Reshaping a nanobody against a fungal FAS1 domain

A histidine, the only one in the site, sits on a short helix among the aromatic and aliphatic side chains of our target, a FAS1 domain-containing protein from Glomeromycetes. Neighbouring helices and a serine-rich loop complete the surface that a nanobody is modelled against. Every structure here is computed, and every statement about binding rests on a prediction for the interface, not a measurement.

Target sequence: MEKDLTTFVDYLRMFGDIIDRLDDKDESLTLFAPINKVFHNATNKPSYVTSSSEDPMEKIRRFVLAHIVPKSSKLHNGEKLDTLLEGTKIEVKLGNDGNFILNEKANTGMTKEAVNGRFYKIDATLI

Starting nanobody: QVQLVQSGGGLVQAGGSLRLSCAASVRLSSFSGMGWYRQAPGKQRELVADISLFGYTNYADSGKGRFTISRDNAKNTVYLQMNRLKPEDTAVYYCHAIDVVDPDAEAWGQGTQVTVSS

Structure prediction before any mutation:
């Protein structure tokens, strides 16, 4: 397990059905995993003012689903990828340094491939 | 609107102890993490300790071994126990929380002065 991905991995582990799909050898999935820095660093931004009646578990589930693509192929410049979250897409752009930029904000600078699918570390959230 | 209400600061002699409290207006499961930062006059705000949604703790070197972060989910409250206080610990302490999915959605407490006299 990557030590800089523990937050996202713990979110994945909350959902047994998603884990089952990631472990399913008959499925081809690509996972875009935000690194821990994305979740933990204070930014000195204005006070958090959002009040939400939404169940935090459902927020986390939608977040996780938005970071999984139901295909396992190399990324191509100009692609728009469907995610497991219905109606949510990832726009892929090839950066000048050969890395991909997702949704105009998330870089794939640290990329690893898993045996049963593709796996990318990213430095921002996709939603 | 999420609010973090702090209590527990004050003036204490060196070697003494204080416990800071931070009560959230929502369940603590709404946050990927909570913790304390502090800011001394003329210095940048710095992390003191944090605790994740899953209970993992992290401590800055300046307070490691002297400070303990804990939480009470039933009371929506996070605590910082500060022991063997030093004059260098004098600062305004701020409670901090980050949304479970939006890292730009942060909440800050109002600040609590801790003054440690020599």
């Amino acid at each position: 397990m990557e030590k800089d991905l523990t937050t996202f991995v713990d979110y994945l582990r909350m959902f047994g059905d998603i884990i089952d799909r990631l472990d399913d050898k008959d499925e081809s999935l690509t996972l875009f995993a935000p690194i821990n820095k994305v979740f933990h660093n204070a930014t000195n931004k204005p006070s958090y003012v959002t009040s939400s009646s939404e169940d935090p578990m459902e927020k986390i589930r939608r977040f996780v689903l938005a970071h999984i693509v139901p295909k396992s192929s190399k990324l191509h410049n100009g692609e728009k990828l469907d995610t497991l979250l219905e109606g949510t897409k990832i726009e892929v752009k090839l950066g000048n340094d050969g890395n991909f930029i997702l949704n105009e904000k998330a870089n794939t600078g640290m990329t690893k491939e898993a045996v049963n699918g593709r796996f990318y570390k990213i430095d921002a959230t996709l939603i | 609107q999420v609010q973090l209400v702090q209590s527990g600061g004050g003036l204490v002699q060196a070697g003494g102890s204080l416990r800071l409290s931070c009560a959230a207006s929502v369940r603590l499961s709404s946050f990927s993490g909570m913790g304390w930062y502090r800011q001394a006059p003329g210095k940048q705000r710095e992390l003191v300790a944090d605790i994740s949604l899953f209970g993992y703790t992290n401590y800055a070197d300046s307070g490691k071994g002297r400070f303990t972060i804990s939480r009470d989910n039933a009371k929506n409250t996070v605590y910082l126990q500060m022991n063997r206080l030093k004059p260098e610990d004098t600062a305004v302490y701020y409670c901090h929380a980050i949304d479970v999915v939006d890292p730009d959605a942060e909440a800050w407490g109002q600040g609590t002065q801790v003054t440690v006299s020599s």

Residues are numbered sequentially along each chain, not by an antibody scheme. All substitutions are in the nanobody, and each round is compared with the working design, the best so far.

Round 1 puts aspartate in place of Ser30, a CDR1 residue that grazes target Pro56. The variant is predicted to bind more weakly and is dropped. It has no reliable pose, so the contacts offer no explanation.

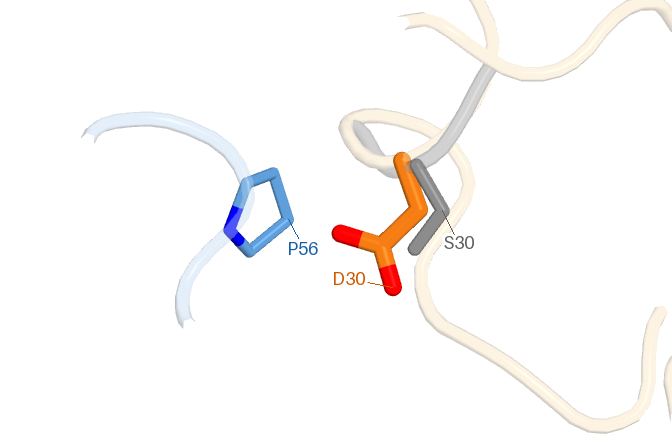
Aspartate in place of Ser30 near target Pro56, overlaid on the earlier pose, with the old side chain gray, the new one orange and target residues blue. The close-ups each come from a single predicted structure, whose polar contacts are dashed; the text follows the consensus of the predictions, so the two can differ.

Round 2 tries threonine in place of Ser30 and tyrosine in place of Phe54, whose CDR2 ring rests on target Asp10, Tyr11 and Met14. Predicted binding weakens, and the pair is discarded. The pose is uncertain; the added hydroxyl may suit that partly greasy patch poorly, but either substitution could be responsible.

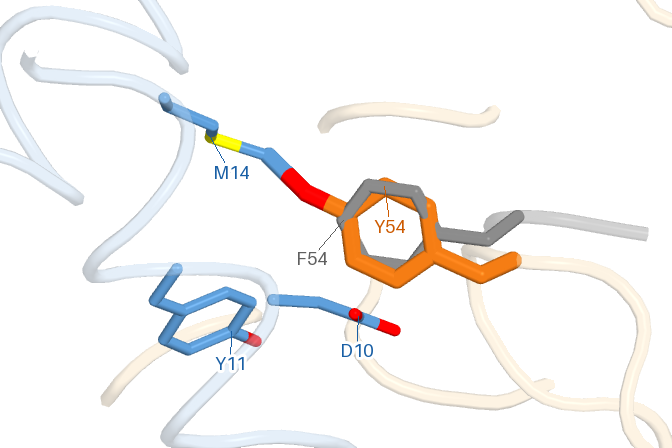
Tyrosine in place of Phe54, with target Asp10, Tyr11 and Met14.

Round 3 introduces tyrosine in place of Pro103, which lies in CDR3 against target Val38 and Thr125. This variant is predicted to bind more weakly and is set aside. No dependable pose emerges, though an aromatic ring may simply be too large here.

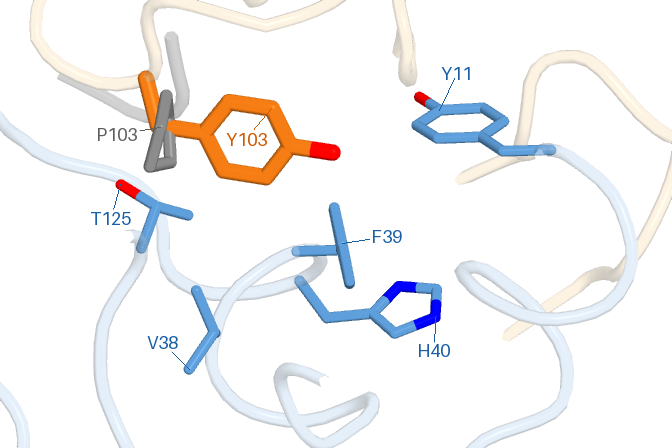
Tyrosine in place of Pro103, with target Val38, Phe39 and Thr125.

In round 4, asparagine goes in place of Tyr56, a CDR2 residue at the fringe of target Asp10. Predicted binding is essentially unchanged, and tyrosine stays. Asparagine makes equally slight contact, suggesting that the ring contributes little at this stage.

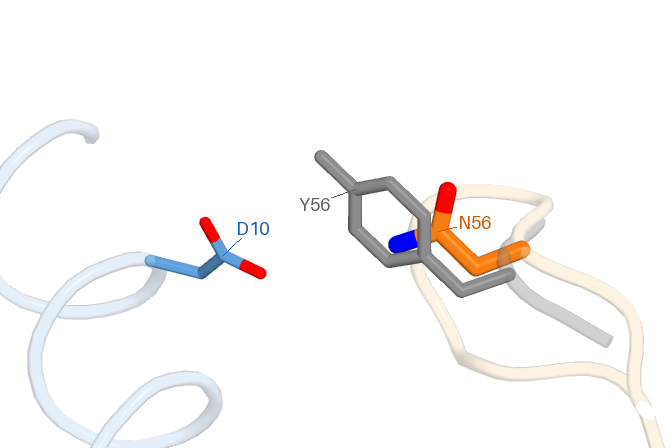
Asparagine in place of Tyr56, beside target Asp10.

Round 5 alters CDR3 with glutamine in place of Asp99, glutamate in place of Val101 and valine in place of Pro103. Asp99 forms a salt bridge with target Lys59, while Val101 nestles against target Lys59, Ile60 and Phe63. The combination is predicted to bind more weakly and is abandoned. Without a trustworthy pose, lost charge pairing and a carboxylate on a hydrophobic patch are only possible causes.

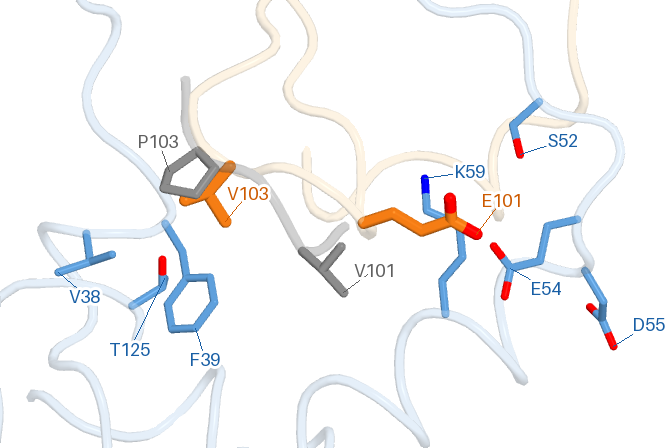
Glutamate in place of Val101 and valine in place of Pro103, overlaid on the earlier pose, with target Val38, Phe39, Lys59 and Thr125.

Round 6 combines valine in place of Ser29, which brushes target Pro56, with arginine in place of Tyr56 and asparagine in place of Asp99, the partner of target Lys59. Weaker binding is predicted, so none is kept. The pose is unresolved, although removing the Asp99 charge is a feature shared with round 5.

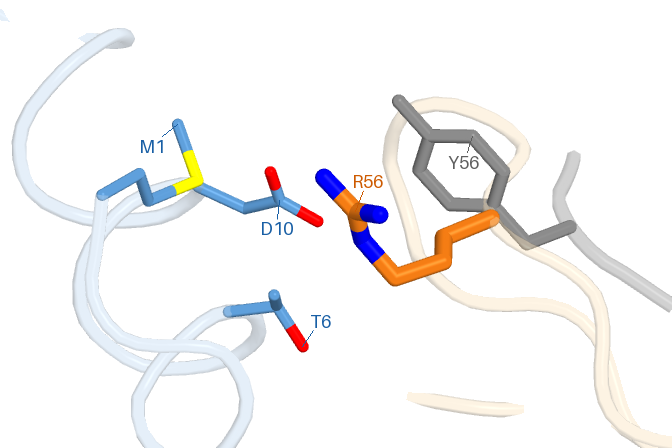
Arginine in place of Tyr56, with target Met1, Thr6 and Asp10.

Round 7 brings threonine in place of Gly33, valine in place of Pro103 and glutamine in place of Glu106. Gly33 in CDR1 has no steady contact, Pro103 touches target Val38 and Thr125, and Glu106 in CDR3 hydrogen-bonds to target Thr43 and the Tyr48 backbone. The variant is predicted to bind more tightly and becomes the working design. Thr33 meets target His40, Val103 adds target Phe39 to its neighbours, and Gln106 hydrogen-bonds to the backbone of target Asn41 and Thr43. An amide can donate hydrogen bonds to backbone carbonyls, which a carboxylate cannot, but the credit belongs to the group.

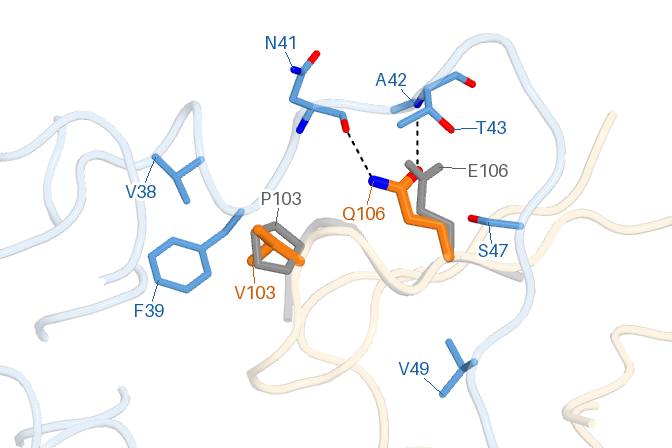
Glutamine in place of Glu106 and valine in place of Pro103, with target Val38, Phe39, Asn41 and Thr43.

Round 8 places isoleucine in place of Ser32, a CDR1 residue that now only skims target Tyr11 and Phe39. Tighter binding is predicted, and isoleucine is carried forward. It packs against both rings and target Thr7. Covering this nonpolar surface probably outweighs the contacts lost elsewhere with target Tyr48 and Val49.

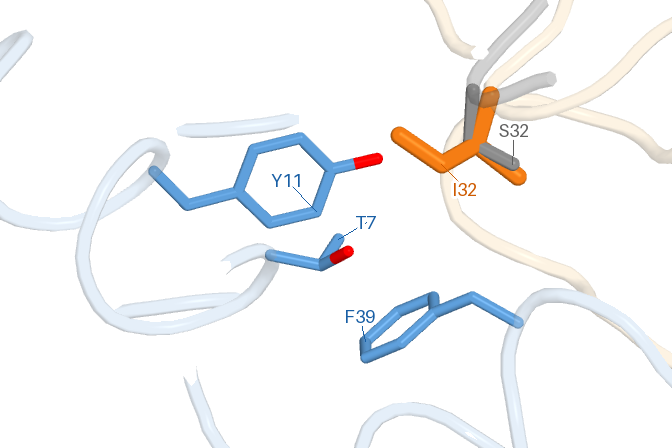
Isoleucine in place of Ser32, with target Thr7, Tyr11 and Phe39.

Round 9 uses serine in place of Asp50, the CDR2 hydrogen-bond partner of target His40, and isoleucine in place of Ala105, which leans from CDR3 onto target Tyr48. The pair is predicted to bind more weakly and is not retained. Ser50 makes no steady contact, and Ile105 lies against target Thr50 instead. The lost bond to the histidine is a plausible cause, though not an isolated one.

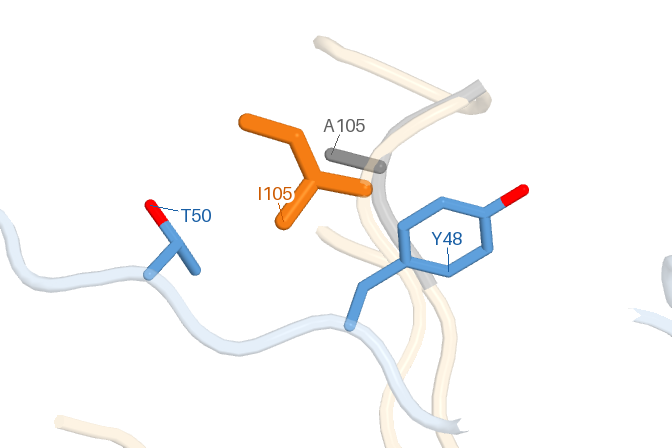
Isoleucine in place of Ala105, with target Tyr48 and Thr50.

Round 10 has tyrosine in place of Phe54, tryptophan in place of Gln106 and valine in place of Ala107. Phe54 covers its patch around target Tyr11, Gln106 bonds to the backbone of target Asn41 and Thr43, and Ala107 lightly meets target Ser47 and Tyr48. Predicted binding falls sharply, and the working design stands. No credible pose results; the extra bulk may crowd the target loop.

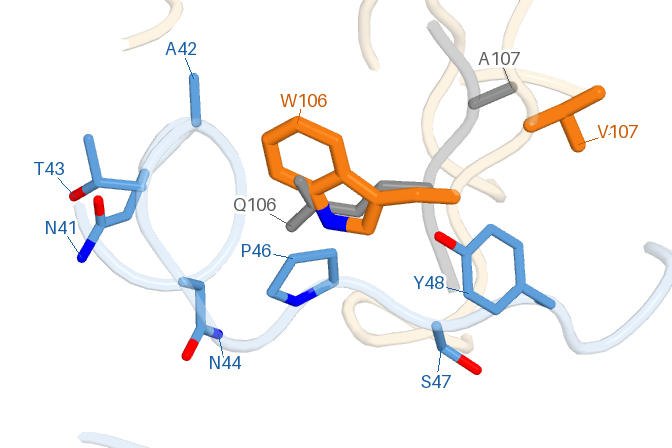
Tryptophan in place of Gln106 and valine in place of Ala107, along the target loop from Asn41 to Tyr48.

Round 11 tries proline in place of Ser29, leucine in place of Ile98 and isoleucine in place of Ala105. The old residues lie near target Pro56, on target His40 and on target Tyr48, respectively. This variant is predicted to bind much more weakly and is rejected. Its pose is too uncertain to apportion blame.

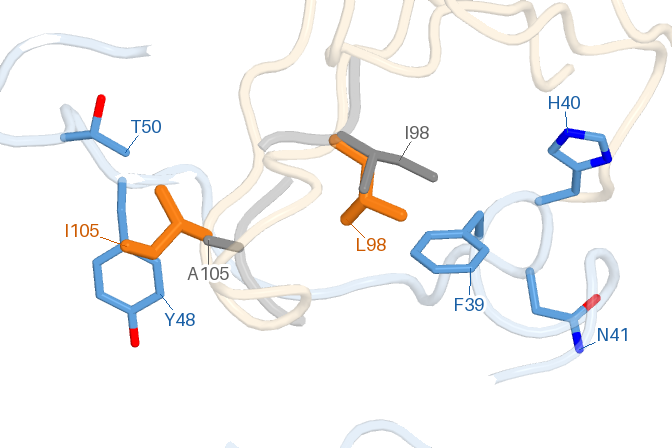
Leucine in place of Ile98 and isoleucine in place of Ala105, with target His40, Tyr48 and Thr50.

Round 12 sets valine in place of Ser29, serine in place of Val103 and lysine in place of Gln106. These positions border target Pro56, cover target Val38, Phe39 and Thr125, and bond to the target loop at Asn41 and Thr43. Much weaker binding is predicted, and all are dropped. Val29 gains packing on target Pro56, but Ser103 trades its packing for a hydrogen bond to the target Val38 backbone, and Lys106 lacks glutamine's side-chain bonds. Those losses probably dominate.

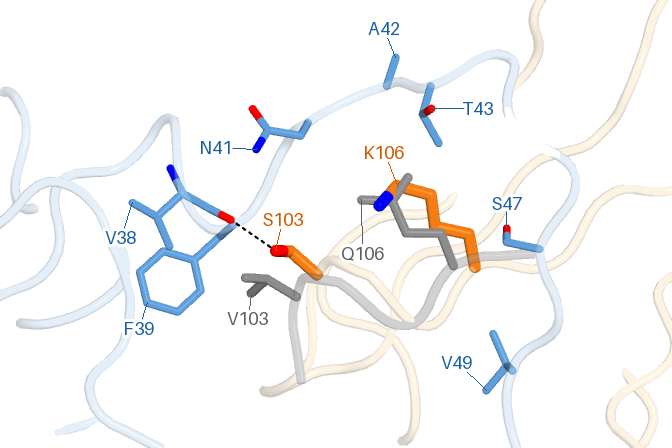
Lysine in place of Gln106 and serine in place of Val103, with target Val38, Phe39, Asn41 and Thr43.

Round 13 takes valine in place of Ile32, which touches target Thr7, Tyr11 and Phe39, and threonine in place of Val103, which touches target Val38, Phe39 and Thr125. The variant is predicted to bind about as well, leaving the working design unchanged. Each new residue loses its target threonine contact but keeps the others, suggesting that a branched shape on the nonpolar residues matters most.

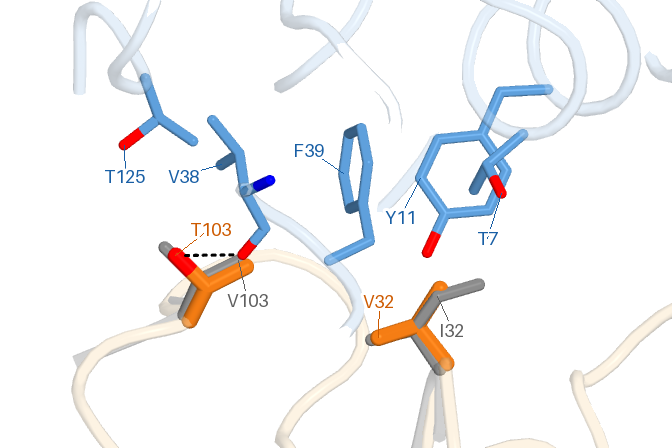
Threonine in place of Val103 and valine in place of Ile32, with target Thr7, Tyr11, Val38, Phe39 and Thr125.

Round 14 makes one substitution, isoleucine in place of Val101, against target Lys59, Ile60 and Phe63. It is predicted to bind far more weakly, so valine remains. Isoleucine touches the same residues, but nanobody Asp99 loses its salt bridge and nanobody Tyr56 loses contact with target Asp10. An extra carbon in a snug site may shift the whole binder.

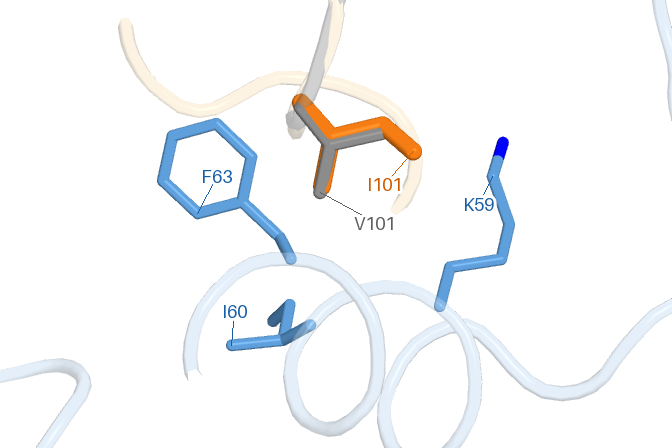
Isoleucine in place of Val101, with target Lys59, Ile60 and Phe63.

Round 15 pairs threonine in place of Leu53, a CDR2 residue just reaching target Tyr11 and Ile60, with tyrosine in place of Phe54, on target Asp10, Tyr11 and Met14. Predicted binding drops steeply, and neither is kept. Again no firm pose is found. Tyr54 has accompanied a loss each time, though never alone.

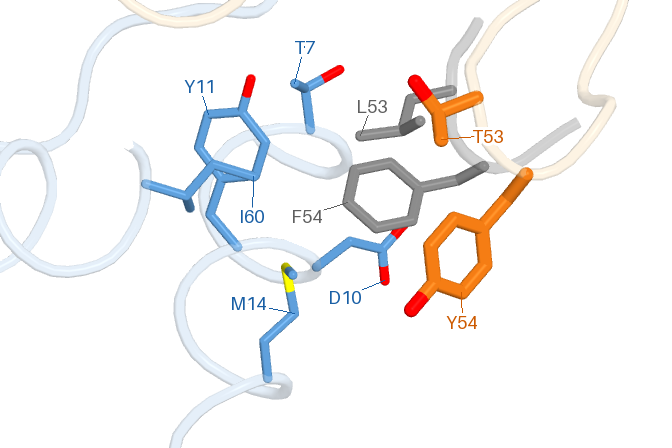
Tyrosine in place of Phe54 and threonine in place of Leu53, overlaid on the earlier pose, with target Asp10, Tyr11, Met14 and Ile60.

Round 16 introduces serine in place of Thr33, proline in place of Val103 and glutamate in place of Gln106. Thr33 now bonds to the target Phe39 backbone, Val103 packs around target Val38, and Gln106 bonds to the target loop. The variant is predicted to bind much more weakly and is discarded. Ser33 and Pro103 make only glancing contact, Glu106 bonds only to target Thr43, and nanobody Asp50 lets go of target His40. This near reversal of round 7 supports that group's value.

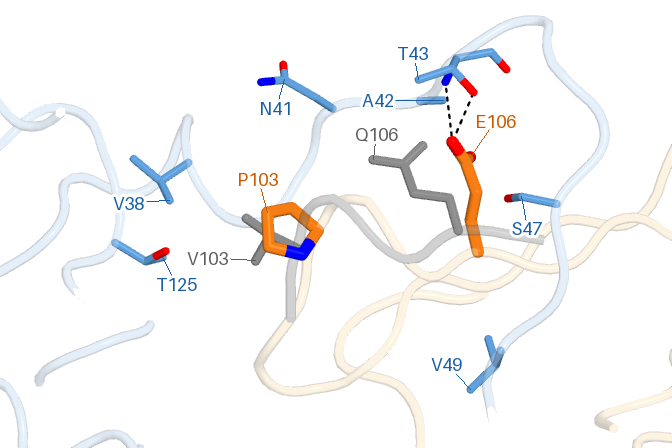
Glutamate in place of Gln106 and proline in place of Val103, with target Val38, Asn41, Thr43 and Thr125.

Round 17 puts methionine both in place of Leu53, barely in reach of target Tyr11 and Ile60, and in place of His96, which sits in CDR3 on target Ala42. The pair is predicted to bind more tightly and is adopted. Met53 settles onto target Ile60, while Met96 hardly touches target Ala42. The longer, flexible reach at position 53 is the likelier benefit.

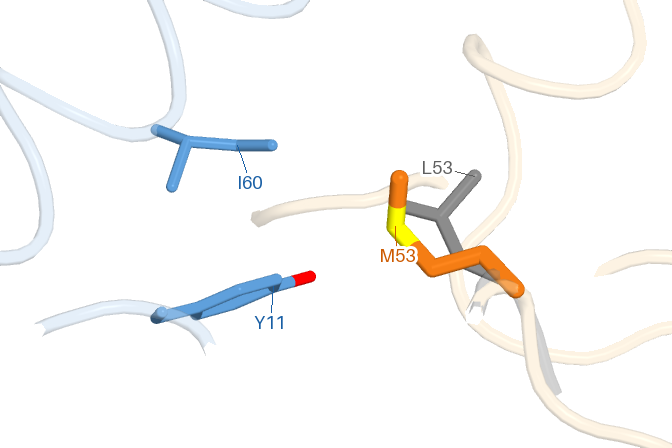
Methionine in place of Leu53, with target Tyr11 and Ile60.

Round 18 combines aspartate in place of Ser30, threonine in place of Ser52 in CDR2 and histidine in place of Met96. The old residues only graze target Pro56, His40 and Ala42, respectively. Predicted binding tightens, and all are kept. His96 regains its packing on target Ala42, while Asp30 and Thr52 stay peripheral. Nanobody Arg27 now engages target Glu54 and Pro56, although the Asp99 salt bridge disappears. Asp30 was unfavorable alone in round 1, so either context matters or its companions compensate.

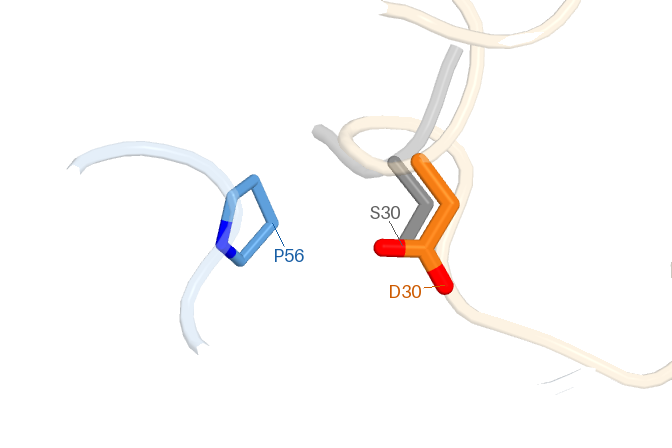
Aspartate in place of Ser30, near target Pro56.

This is the best design overall, with a confidently modelled interface, and it is predicted to bind far more tightly than the starting nanobody.

Final nanobody: QVQLVQSGGGLVQAGGSLRLSCAASVRLSDFITMGWYRQAPGKQRELVADITMFGYTNYADSGKGRFTISRDNAKNTVYLQMNRLKPEDTAVYYCHAIDVVDVDAQAWGQGTQVTVSS

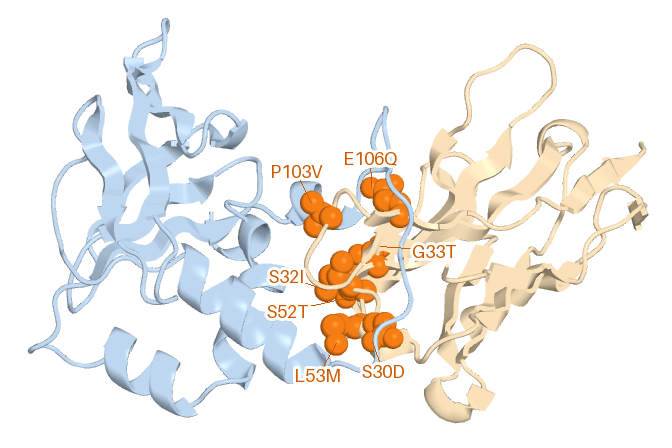
The final complex, with the target pale blue, the nanobody pale orange and side chains that differ from the start as orange spheres.

The predictions favor closely fitted nonpolar side chains on this target's helices. In the nanobody, that means isoleucine or perhaps valine at 32 on target Tyr11 and Phe39, phenylalanine at 54 by target Met14, methionine at 53 on target Ile60, valine at 101 by target Phe63, and a small branched residue at 103 on target Val38. Around target His40 and the following loop, they favor the nanobody's hydrogen-bonding Thr33, Asp50 and Gln106, with Ile98 and His96 supplying packing.

They argue most directly against enlarging Val101 or placing tyrosine at 103. With less certainty, because these substitutions came in groups, they also disfavor tyrosine at 54, serine at 50 or 103, isoleucine at 105, a neutral amide at 99, and charged or bulky replacements for Gln106.